# Editing an antibody Fv against the S1 motif domain of RRP5

The target was the S1 motif domain of the rRNA biogenesis protein RRP5 from Arabidopsis thaliana.

Target sequence: DMGVQGYVKNTMSKGCFIILSRTVEAKVRLSNLCDTFVKEPEKEFPVGKLVTGRVLNVEPLSKRIEVTLK

Starting Fv, numbered sequentially along each chain: VH: EVKLVESGGGLVQPGGSLSLSCAASGFTFSDDYMTWVRQPPGKALEWLALILNKWWEDTTEYSASVKGRFTISRDNSQSILYLQMNALRAEDSATYYCTRGASRDVPAAYWGQGTTLTVSS VL: DIQMTQSPASLSVSVGETVTITCRATKNVKDQVAWYQQKQGRSPQLLVYAASNLADGVPSRFSGSGSGTQFSLRINSLQSEDFGNYYCQHQLNFRLTFGGGTKLEIK

Folding the sequences together gives this model.
């Protein structure tokens, strides 16, 4: 539930990758990009866009992080 | 030692189908994304498809040239990457490579030796 | 889709010369560009990733530079083993378009 800020690194049909720091990335599922349906995620969340969200899950060993932007 | 070995190439008539496989070893297969790239004789490299890792639920992306005809998939328990190719055409004749992308924007760091497909009547 | 225009298509040069190969992207791809070397009859090998990072085992005479839409691969003091084909590739949004290639031949 920690609040985070980051930049979109890559956007694809099922969501996007964001950079939280130089060595930390997170994924955002398509359903967690916006409260409403995102028809064109590459246009609404272009690479380099600053986003603010919160942590949904952290896998302990892999340090894989999932974030919501809703 | 990372190894990628493609197989399944051969001679196919136009309109036919063929499945390629890529046996992977030397890394945790389910953690890495994989791609297929082809090269027609004497021509440039062409990316075909990508499949993301288990964490991204094996999400796929396709080039426009093959979308709808080719399907990339993976068997994470056996460490095998697949490319199902349908509705084959003469322009699909090429050497097909599988590649492994290492994490954090290191693309195609490892390539297989390739397997050759010829589509000819 | 983003296109990668690679130039020149071919070069004929001598051992010891310095060579520069360029790629232009039709859209900003940030630093998400890689370079590959392919010797005749062999699989491609990664030379440079993220525009400027040398892959493990690549001689320091290779260097990559650029960002946005313009990228270059430089080979200083060309060696006989450097002849072959070179390809750039962007990977923005996991769409992995290659350039058309550059054939580097001995003069």
């Amino acid at each position: 539930d920690m609040g985070v800020q980051g930049y979109v690194k890559n956007t694809m049909s099922k969501g996007c990758f964001i950079i939280l720091s130089r060595t930390v990335e997170a994924k955002v599922r398509l359903s967690n990009l916006c409260d409403t349906f995102v028809k064109e995620p590459e246009k609404e969340f272009p690479v380099g866009k600053l986003v603010t969200g919160r942590v949904l899950n952290v896998e302990p060993l892999s340090k894989r992080i999932e974030v919501t932007l809703k | 030692e990372v190894k990628l070995v493609e197989s399944g190439g051969g001679l196919v008539q136009p309109g036919g189908s063929l499945s390629l496989s890529c046996a992977a070893s030397g890394f945790t297969f389910s953690d890495d994304y994989m791609t297929w790239v082809r090269q027609p004789p004497g021509k440039a490299l062409e990316w075909l498809a990508l499949i993301l890792n288990k964490w991204w639920e094996d999400t796929t992306e396709y080039s426009a040239s093959v979308k709808g005809r080719f399907t990339i998939s993976r068997d994470n328990s056996q460490s095998i990457l697949y490319l199902q190719m349908n509705a084959l055409r003469a322009e699909d004749s090429a050497t097909y490579y599988c590649t492994r992308g290492a994490s954090r924007d290191v693309p195609a760091a490892y390539w297989g030796q390739g397997t050759t497909l010829t589509v000819s009547s | 889709d983003i296109q990668m225009t690679q130039s020149p298509a071919s070069l004929s040069v001598s051992v010891g010369e310095t060579v520069t190969i360029t790629c232009r992207a039709t859209k900003n791809v940030k630093d998400q560009v890689a370079w590959y070397q392919q010797k005749q009859g062999r699989s491609p090998q990664l030379l440079v990733y993220a525009a400027s990072n040398l892959a493990d085992g690549v001689p320091s005479r290779f260097s990559g530079s650029g960002s946005g839409t313009q990228f270059s691969l430089r080979i200083n003091s060309l060696q006989s083993e450097d002849f072959g084909n070179y390809y750039c590739q962007h990977q923005l949004n996991f769409r992995l378009t290659f350039g058309g290639g550059t054939k580097l031949e001995i003069k």

All structures and binding effects described here, however plausible, were computed rather than measured.

## VH D31P, L52A and R104K

The first mutant combined VH D31P, L52A and R104K, and it ranked far below its parent, the starting design. In the parent, VH D31 in CDR-H1 formed a salt bridge with target R64, and VH L52 in CDR-H2 lay against target M12. VH R104 in CDR-H3 paired with target E25 and hydrogen-bonded to the backbone of target R22.

Proline removes the charge and restricts the backbone, alanine offers less nonpolar surface, and lysine has fewer hydrogen-bond donors than arginine. The mutant could not be placed reliably on the target, so no single edit could be blamed.

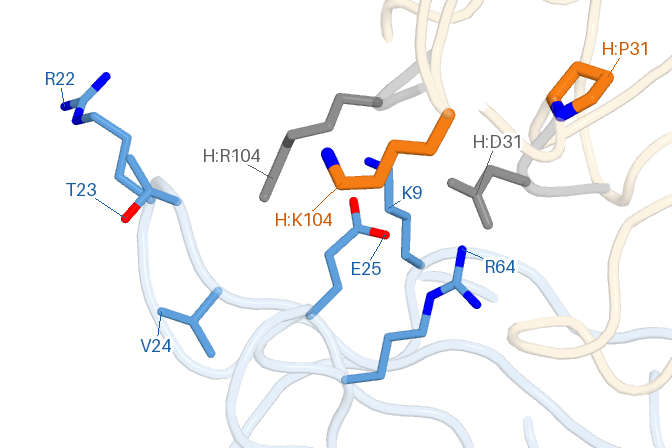
VH R104K and D31P overlaid on the parent's pose near target R22, E25 and R64, with old side chains gray, new ones orange and target residues blue. Each close-up shows one of several predicted models, with close polar atoms joined by dashes; the discussion ignores those that don't recur across predictions.

## VH W55Y and E57D, VL Q32D

With VH W55Y, VH E57D and VL Q32D, predicted binding was much weaker. VH W55 in CDR-H2 had rested against target K27, R64 and I65, while nearby VH E57 formed a salt bridge with target R29. VL Q32 in CDR-L1 had hydrogen-bonded to the backbone of target K9.

Each replacement was smaller and may have fallen short of its partners. The binding geometry was too uncertain to tell, and the parent was retained.

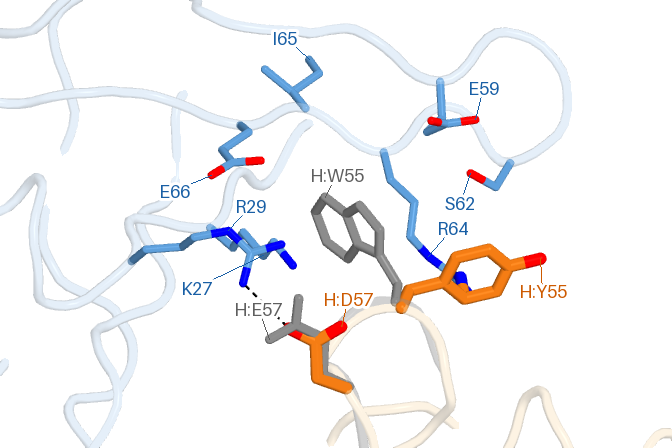
VH W55Y and E57D with target K27, R29, R64 and I65.

## VH D31G and L52Y, VL F94Y

The mutant carrying VH D31G, VH L52Y and VL F94Y ranked much lower. Glycine gave up the salt bridge to target R64, and tyrosine put a bulky ring where leucine had met target M12. VL F94 in CDR-L3 had sat against target N10 and F17, where an added hydroxyl would need both room and a polar partner. Crowding was a possible cause, but no dependable model of the complex emerged. The edits were dropped.

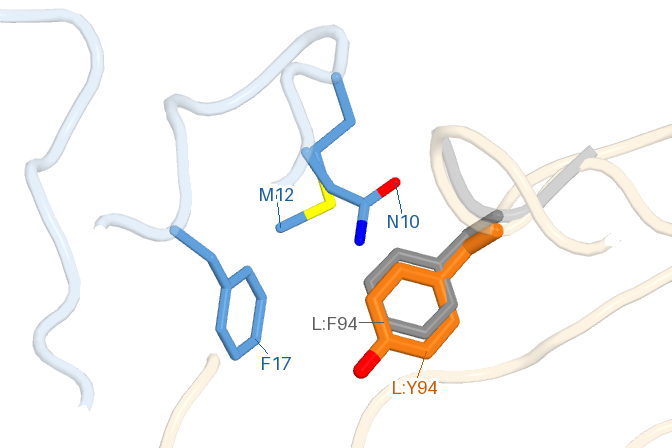
VL F94Y overlaid on the parent's pose beside target N10, M12 and F17.

## VH W56L, R104K and D105S

Combining VH W56L, R104K and D105S greatly weakened predicted binding. VH W56 in CDR-H2 had spread over target M12, G15, C16, F17 and K27. Glycine leaves space on a strand's surface that a flat indole ring can fill, and leucine is a poor copy of that shape.

Serine also removed the charge with which VH D105 had paired with target K9, while lysine altered the partner of target E25. With the mutant's placement unresolved, these effects could not be separated, and the parent stayed.

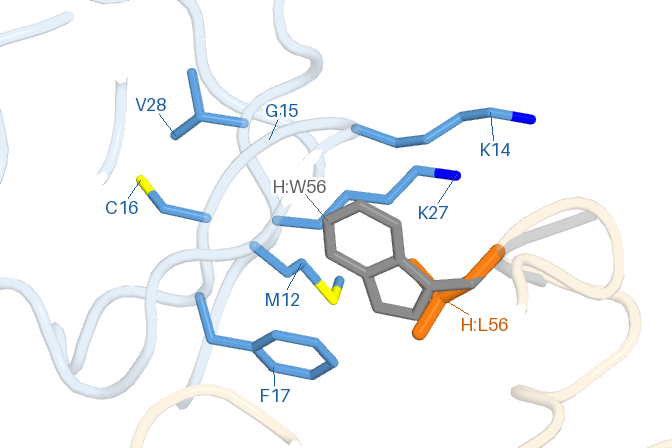
VH W56L overlaid on the parent's pose among target M12, G15, C16, F17 and K27.

## VH R104S

VH R104S alone ranked higher than the parent. The salt bridge to target E25 and the hydrogen bond to the backbone of target R22 disappeared. In their place, serine hydrogen-bonded to target K9 and E25 and nestled against target F17.

A small polar residue apparently let CDR-H3 sit snugly against these strands, since a hydroxyl can both donate and accept hydrogen bonds at short range. Losing a salt bridge need not be costly if the replacement fits better. This mutant became the parent.

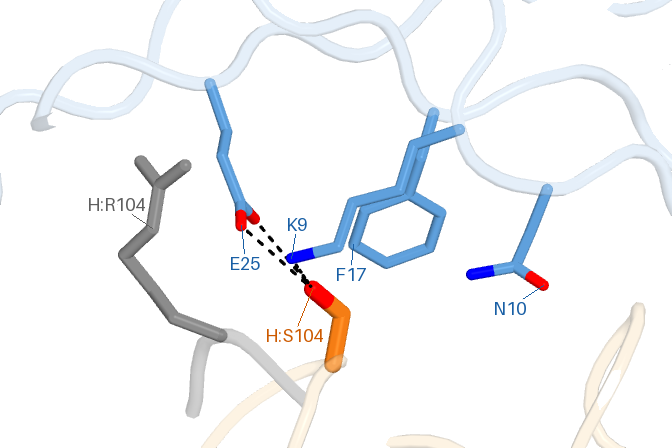
VH R104S beside target K9, N10, F17 and E25, with the old binder overlaid on the new pose.

## VH W55Y

Predicted binding was weaker with VH W55Y on its own. Tyrosine preserved the backbone hydrogen bond to target K27 and still leaned on target K27 and R64, but it no longer reached target I65. Next door, VH W56 lost contact with target M12, which VH E61 now touched instead.

The larger indole probably covered the long side chains of this patch better and helped position its neighbour. Tryptophan was kept.

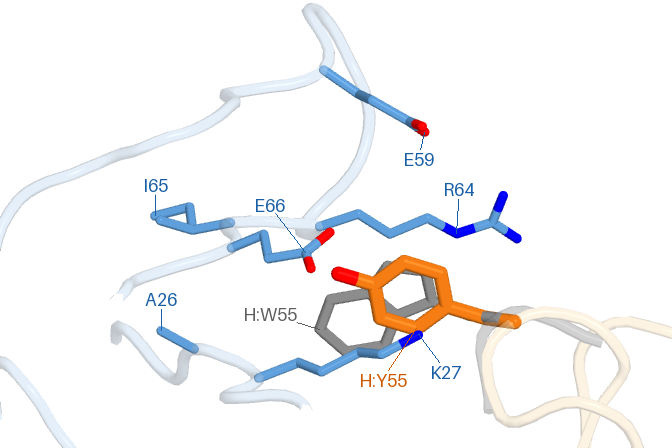
VH W55Y near target K27, R64 and I65.

## VH L52Y and S104R, VL F94L

VH L52Y, VH S104R and VL F94L together ranked far lower. Restoring arginine undid the earlier gain, and tyrosine again added bulk beside target M12. Leucine removed the aromatic ring of VL F94, which in this parent touched target N10, M12 and F17.

All three edits bordered the nonpolar patch formed by target M12 and F17, so a spoiled fit there was plausible. The predicted arrangement was too doubtful to confirm this, and none was carried forward.

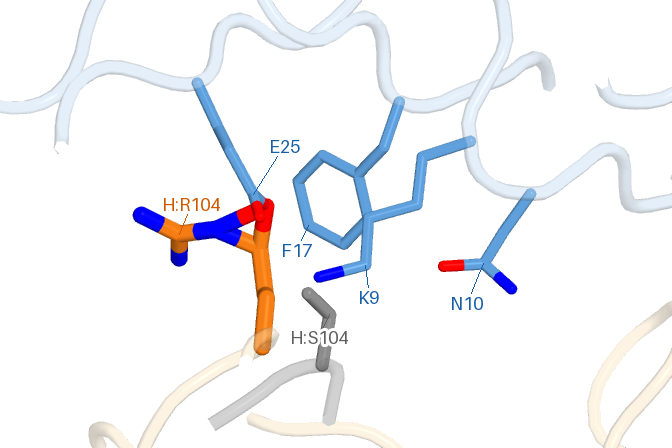
VH S104R with target K9, N10, F17 and E25.

## VH W56L and D105E, VL L92T

The next mutant, with VH W56L, VH D105E and VL L92T, had far weaker predicted binding. Leucine again replaced the broad ring over target G15 and F17. VH D105 had paired with target K9 while lying near the similarly charged target E25, so a longer acid could have upset that balance. Threonine offered target V47 less nonpolar surface than VL L92 in CDR-L3 had.

No trustworthy pose was found, leaving these explanations untested and the parent unchanged.

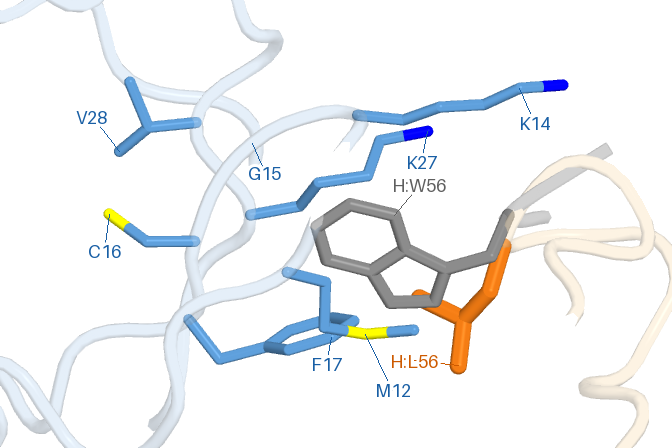
VH W56L with target M12, G15, C16, F17 and K27.

## VH N53D, VL Q32L and L96I

A mutant with VH N53D, VL Q32L and VL L96I ranked above the parent. VL L32 traded glutamine's hydrogen bond to the backbone of target K9 for contact with target V47, a natural partner for leucine. In CDR-H2, VH N53 had grazed target R64, whereas the aspartate grazed target K27. VL position 96 had no persistent target contact with either residue.

The surroundings shifted too. VH W55 moved its backbone hydrogen bond from target K27 to R29 and settled against that arginine, and VH D31 drew against target R64. VH Y33 lost contact with target F17, as did VH W56 with target C16. This comparison could not divide the credit, and all three edits went into the new parent.

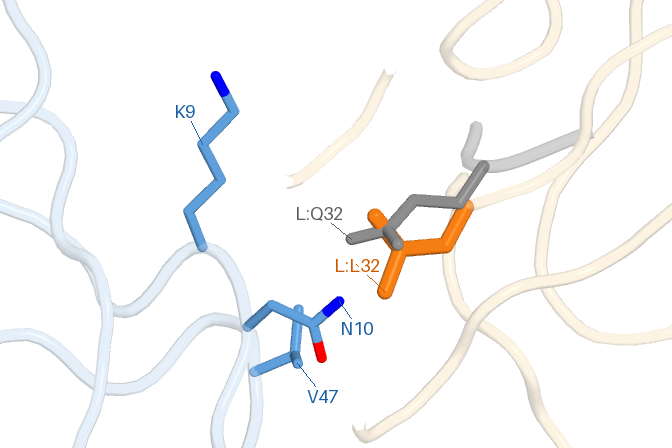
VL Q32L beside target K9, N10 and V47.

## VH W56Y, VL K30W and N93Y

Introducing VH W56Y, VL K30W and VL N93Y lowered the ranking. VH Y56 kept tryptophan's partners and added a hydrogen bond to the backbone of target C16. VL W30 in CDR-L1 touched target V47, as lysine had. VL Y93 in CDR-L3 lay against target T11 and E42 but lost asparagine's hydrogen bond to the T11 backbone.

Elsewhere, VL D31 gained a salt bridge with target K9, VH D105 came close to the like charge of target E25, and VH D31 eased away from target R64. These mixed changes pointed to no single cause. The parent was kept.

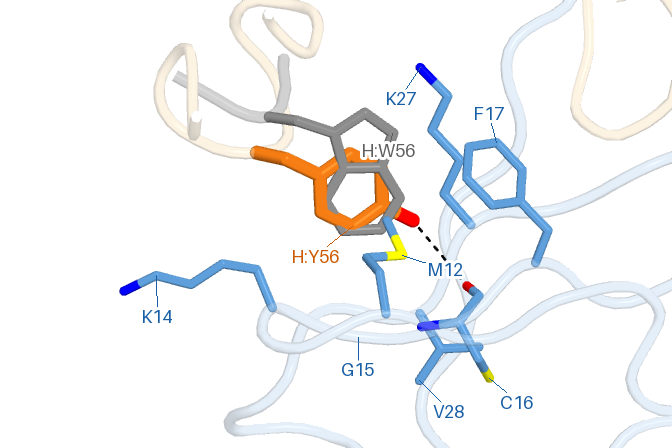
VH W56Y among target M12, K14, G15, C16, F17 and K27.

## VH S104L

VH S104L weakened predicted binding. Serine had hydrogen-bonded to target E25 and, through its backbone, to target N10. Leucine pressed against target K9, F17 and E25 but made neither bond, and VH D105 ended up near the negative charge of target E25.

Taken with the arginine result, this suggested a site that prefers a compact polar group to either extra bulk or a long positive side chain. Serine remained.

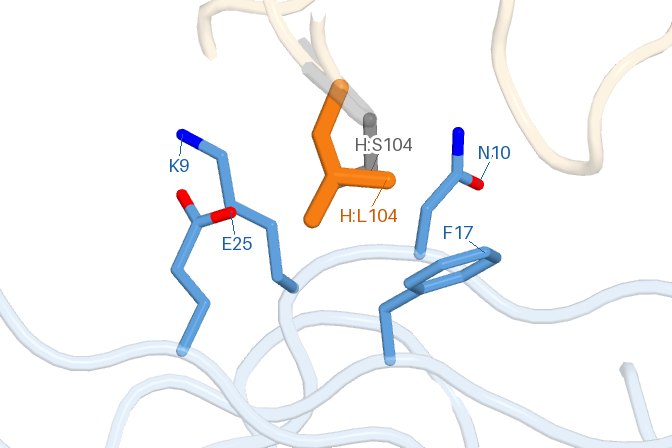
VH S104L beside target K9, N10, F17 and E25.

## VH D53N

The reversion VH D53N ranked far below the parent. Asparagine brushed target R64 instead of K27, and much of the earlier rearrangement reversed. VH W55 left target R29, regaining I65 and its backbone bond to K27. VH Y33 returned to target F17, and VH D31 loosened against target R64.

This isolated the aspartate as important despite its faint direct contact. Because the two side chains are nearly the same size, the likely reason was charge: an acid near target K27 and R64 may help set the position of CDR-H2. Aspartate was retained.

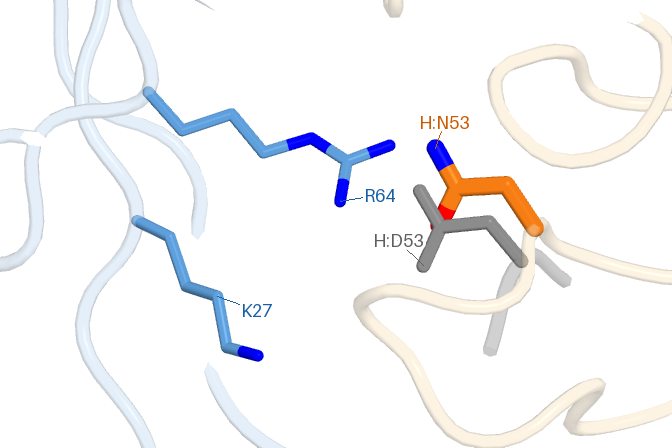
VH D53N with target K27 and R64.

## VL Q91N

Predicted binding was stronger with VL Q91N. This CDR-L3 residue made a backbone hydrogen bond to target N10 both before and after the edit, so the contacts did not explain the gain. The shorter amide may simply have fitted the loop better. The mutant took over as the parent.

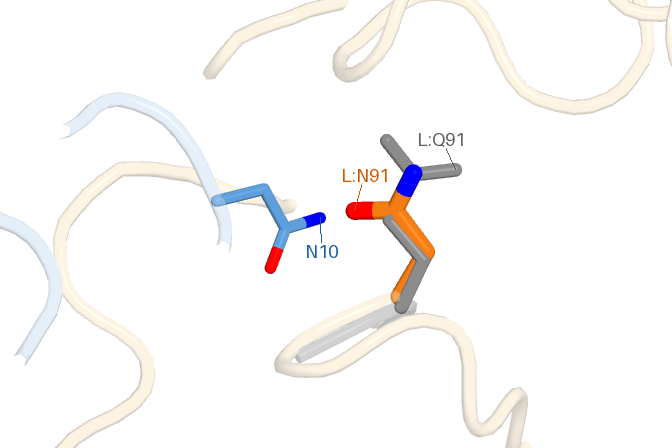
VL Q91N next to target N10.

## VH V106I

VH V106I ranked about level with the parent. Neither valine nor the slightly larger isoleucine at this CDR-H3 position made lasting contact with the target, which was consistent with the neutral result. The edit was not adopted.

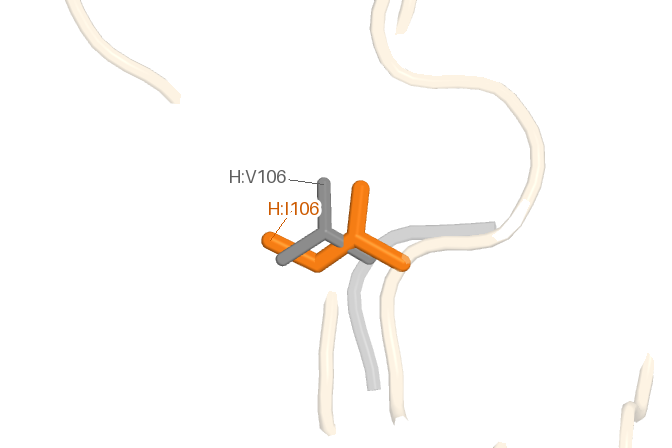
VH V106I, with no target residue close enough to be drawn.

## VH L52T, D53E and S103P

With VH L52T, D53E and S103P, the design ranked lower. In this parent, VH D53 formed a full salt bridge with target K27, but glutamate only skimmed target F17, K27 and R64. Threonine still touched target M12. In CDR-H3, proline exchanged serine's faint contacts with target K9 and E25 for one with R64.

VH W56 and T59 gained contacts with target V28 and M12, respectively. However, VH D31 lost its salt bridge to target R64, and VH S104 lost its backbone bond to target N10. The longer acid or the rigid proline may have misaligned these polar pairs, though neither was tested alone. The parent stood.

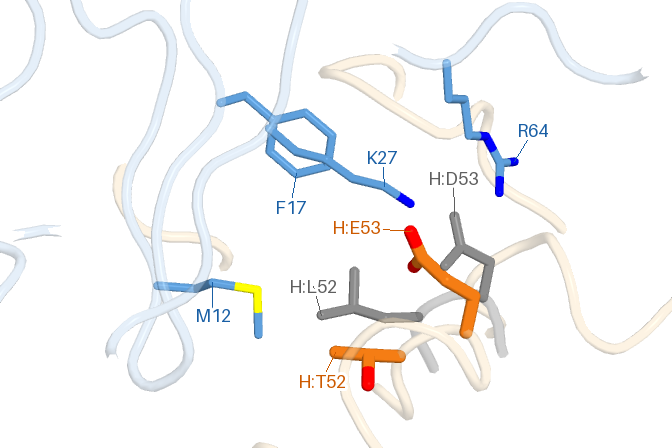
VH D53E and L52T near target M12, F17, K27 and R64.

## VH S104A, VL L32V and L92F

The combination of VH S104A, VL L32V and VL L92F gave weaker predicted binding. Alanine kept the backbone hydrogen bonds to target N10 and E25 and touched target K9 and F17, but had no hydroxyl to offer E25. VL V32 scarcely reached target V47, while VL F92 maintained leucine's contact with it. VL N93 also lost its bond to the backbone of target T11.

The missing hydroxyl and the shorter reach toward target V47 were both plausible costs. These edits were discarded.

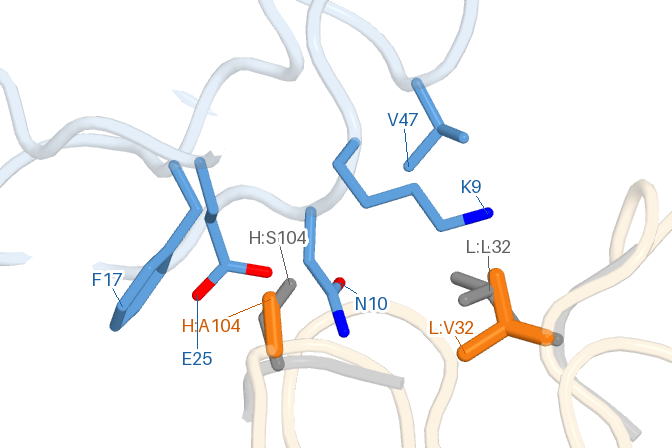
VH S104A and VL L32V with target K9, N10, F17, E25 and V47.

## The final design

The best design carried VH N53D and R104S together with VL Q32L, Q91N and L96I. It ranked far higher than the starting Fv, and its interface was predicted with confidence.

Final Fv: VH: EVKLVESGGGLVQPGGSLSLSCAASGFTFSDDYMTWVRQPPGKALEWLALILDKWWEDTTEYSASVKGRFTISRDNSQSILYLQMNALRAEDSATYYCTRGASSDVPAAYWGQGTTLTVSS VL: DIQMTQSPASLSVSVGETVTITCRATKNVKDLVAWYQQKQGRSPQLLVYAASNLADGVPSRFSGSGSGTQFSLRINSLQSEDFGNYYCQHNLNFRITFGGGTKLEIK

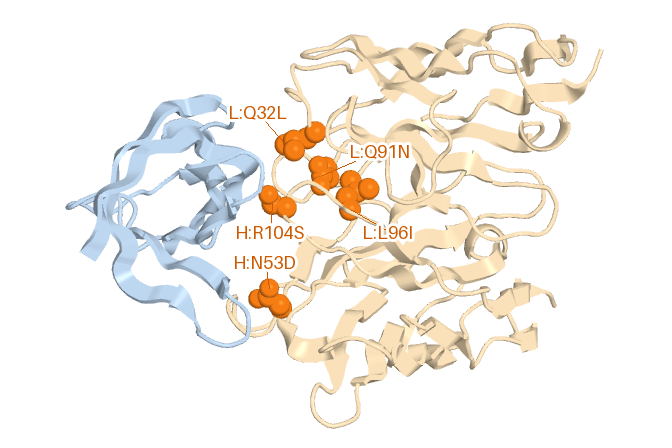
The whole final complex, with the target pale blue, the binder pale orange and side chains that differ from the start as orange spheres.

## What the predictions favor against this target

The predictions favor acids facing the target's basic residues: VH D53 at K27, VH D31 at R64 and VH D105 at K9. The evidence was clearest for VH D53. At VH 104 they favor serine, small enough to sit against target F17 and polar enough to bond with target E25.

The best model covered the target's strands with large rings. VH W55 lay on target K27, R29 and E66, and VH W56 on target M12, K14, G15, F17 and K27. VL F94 and VH L52 completed the cover around target M12. In the same model, VL L32, L92 and K30 surrounded target V47, while VL N91 and N93 bonded through their backbones to target N10. Of these positions, only VH 55 and VL 91 were tested singly, favoring tryptophan and asparagine.

The predictions argue most directly against asparagine at VH 53, arginine or leucine at VH 104, and tyrosine at VH 55. Replacing VH L52, VH W56 or VL F94 also looked risky, although those edits always came with others.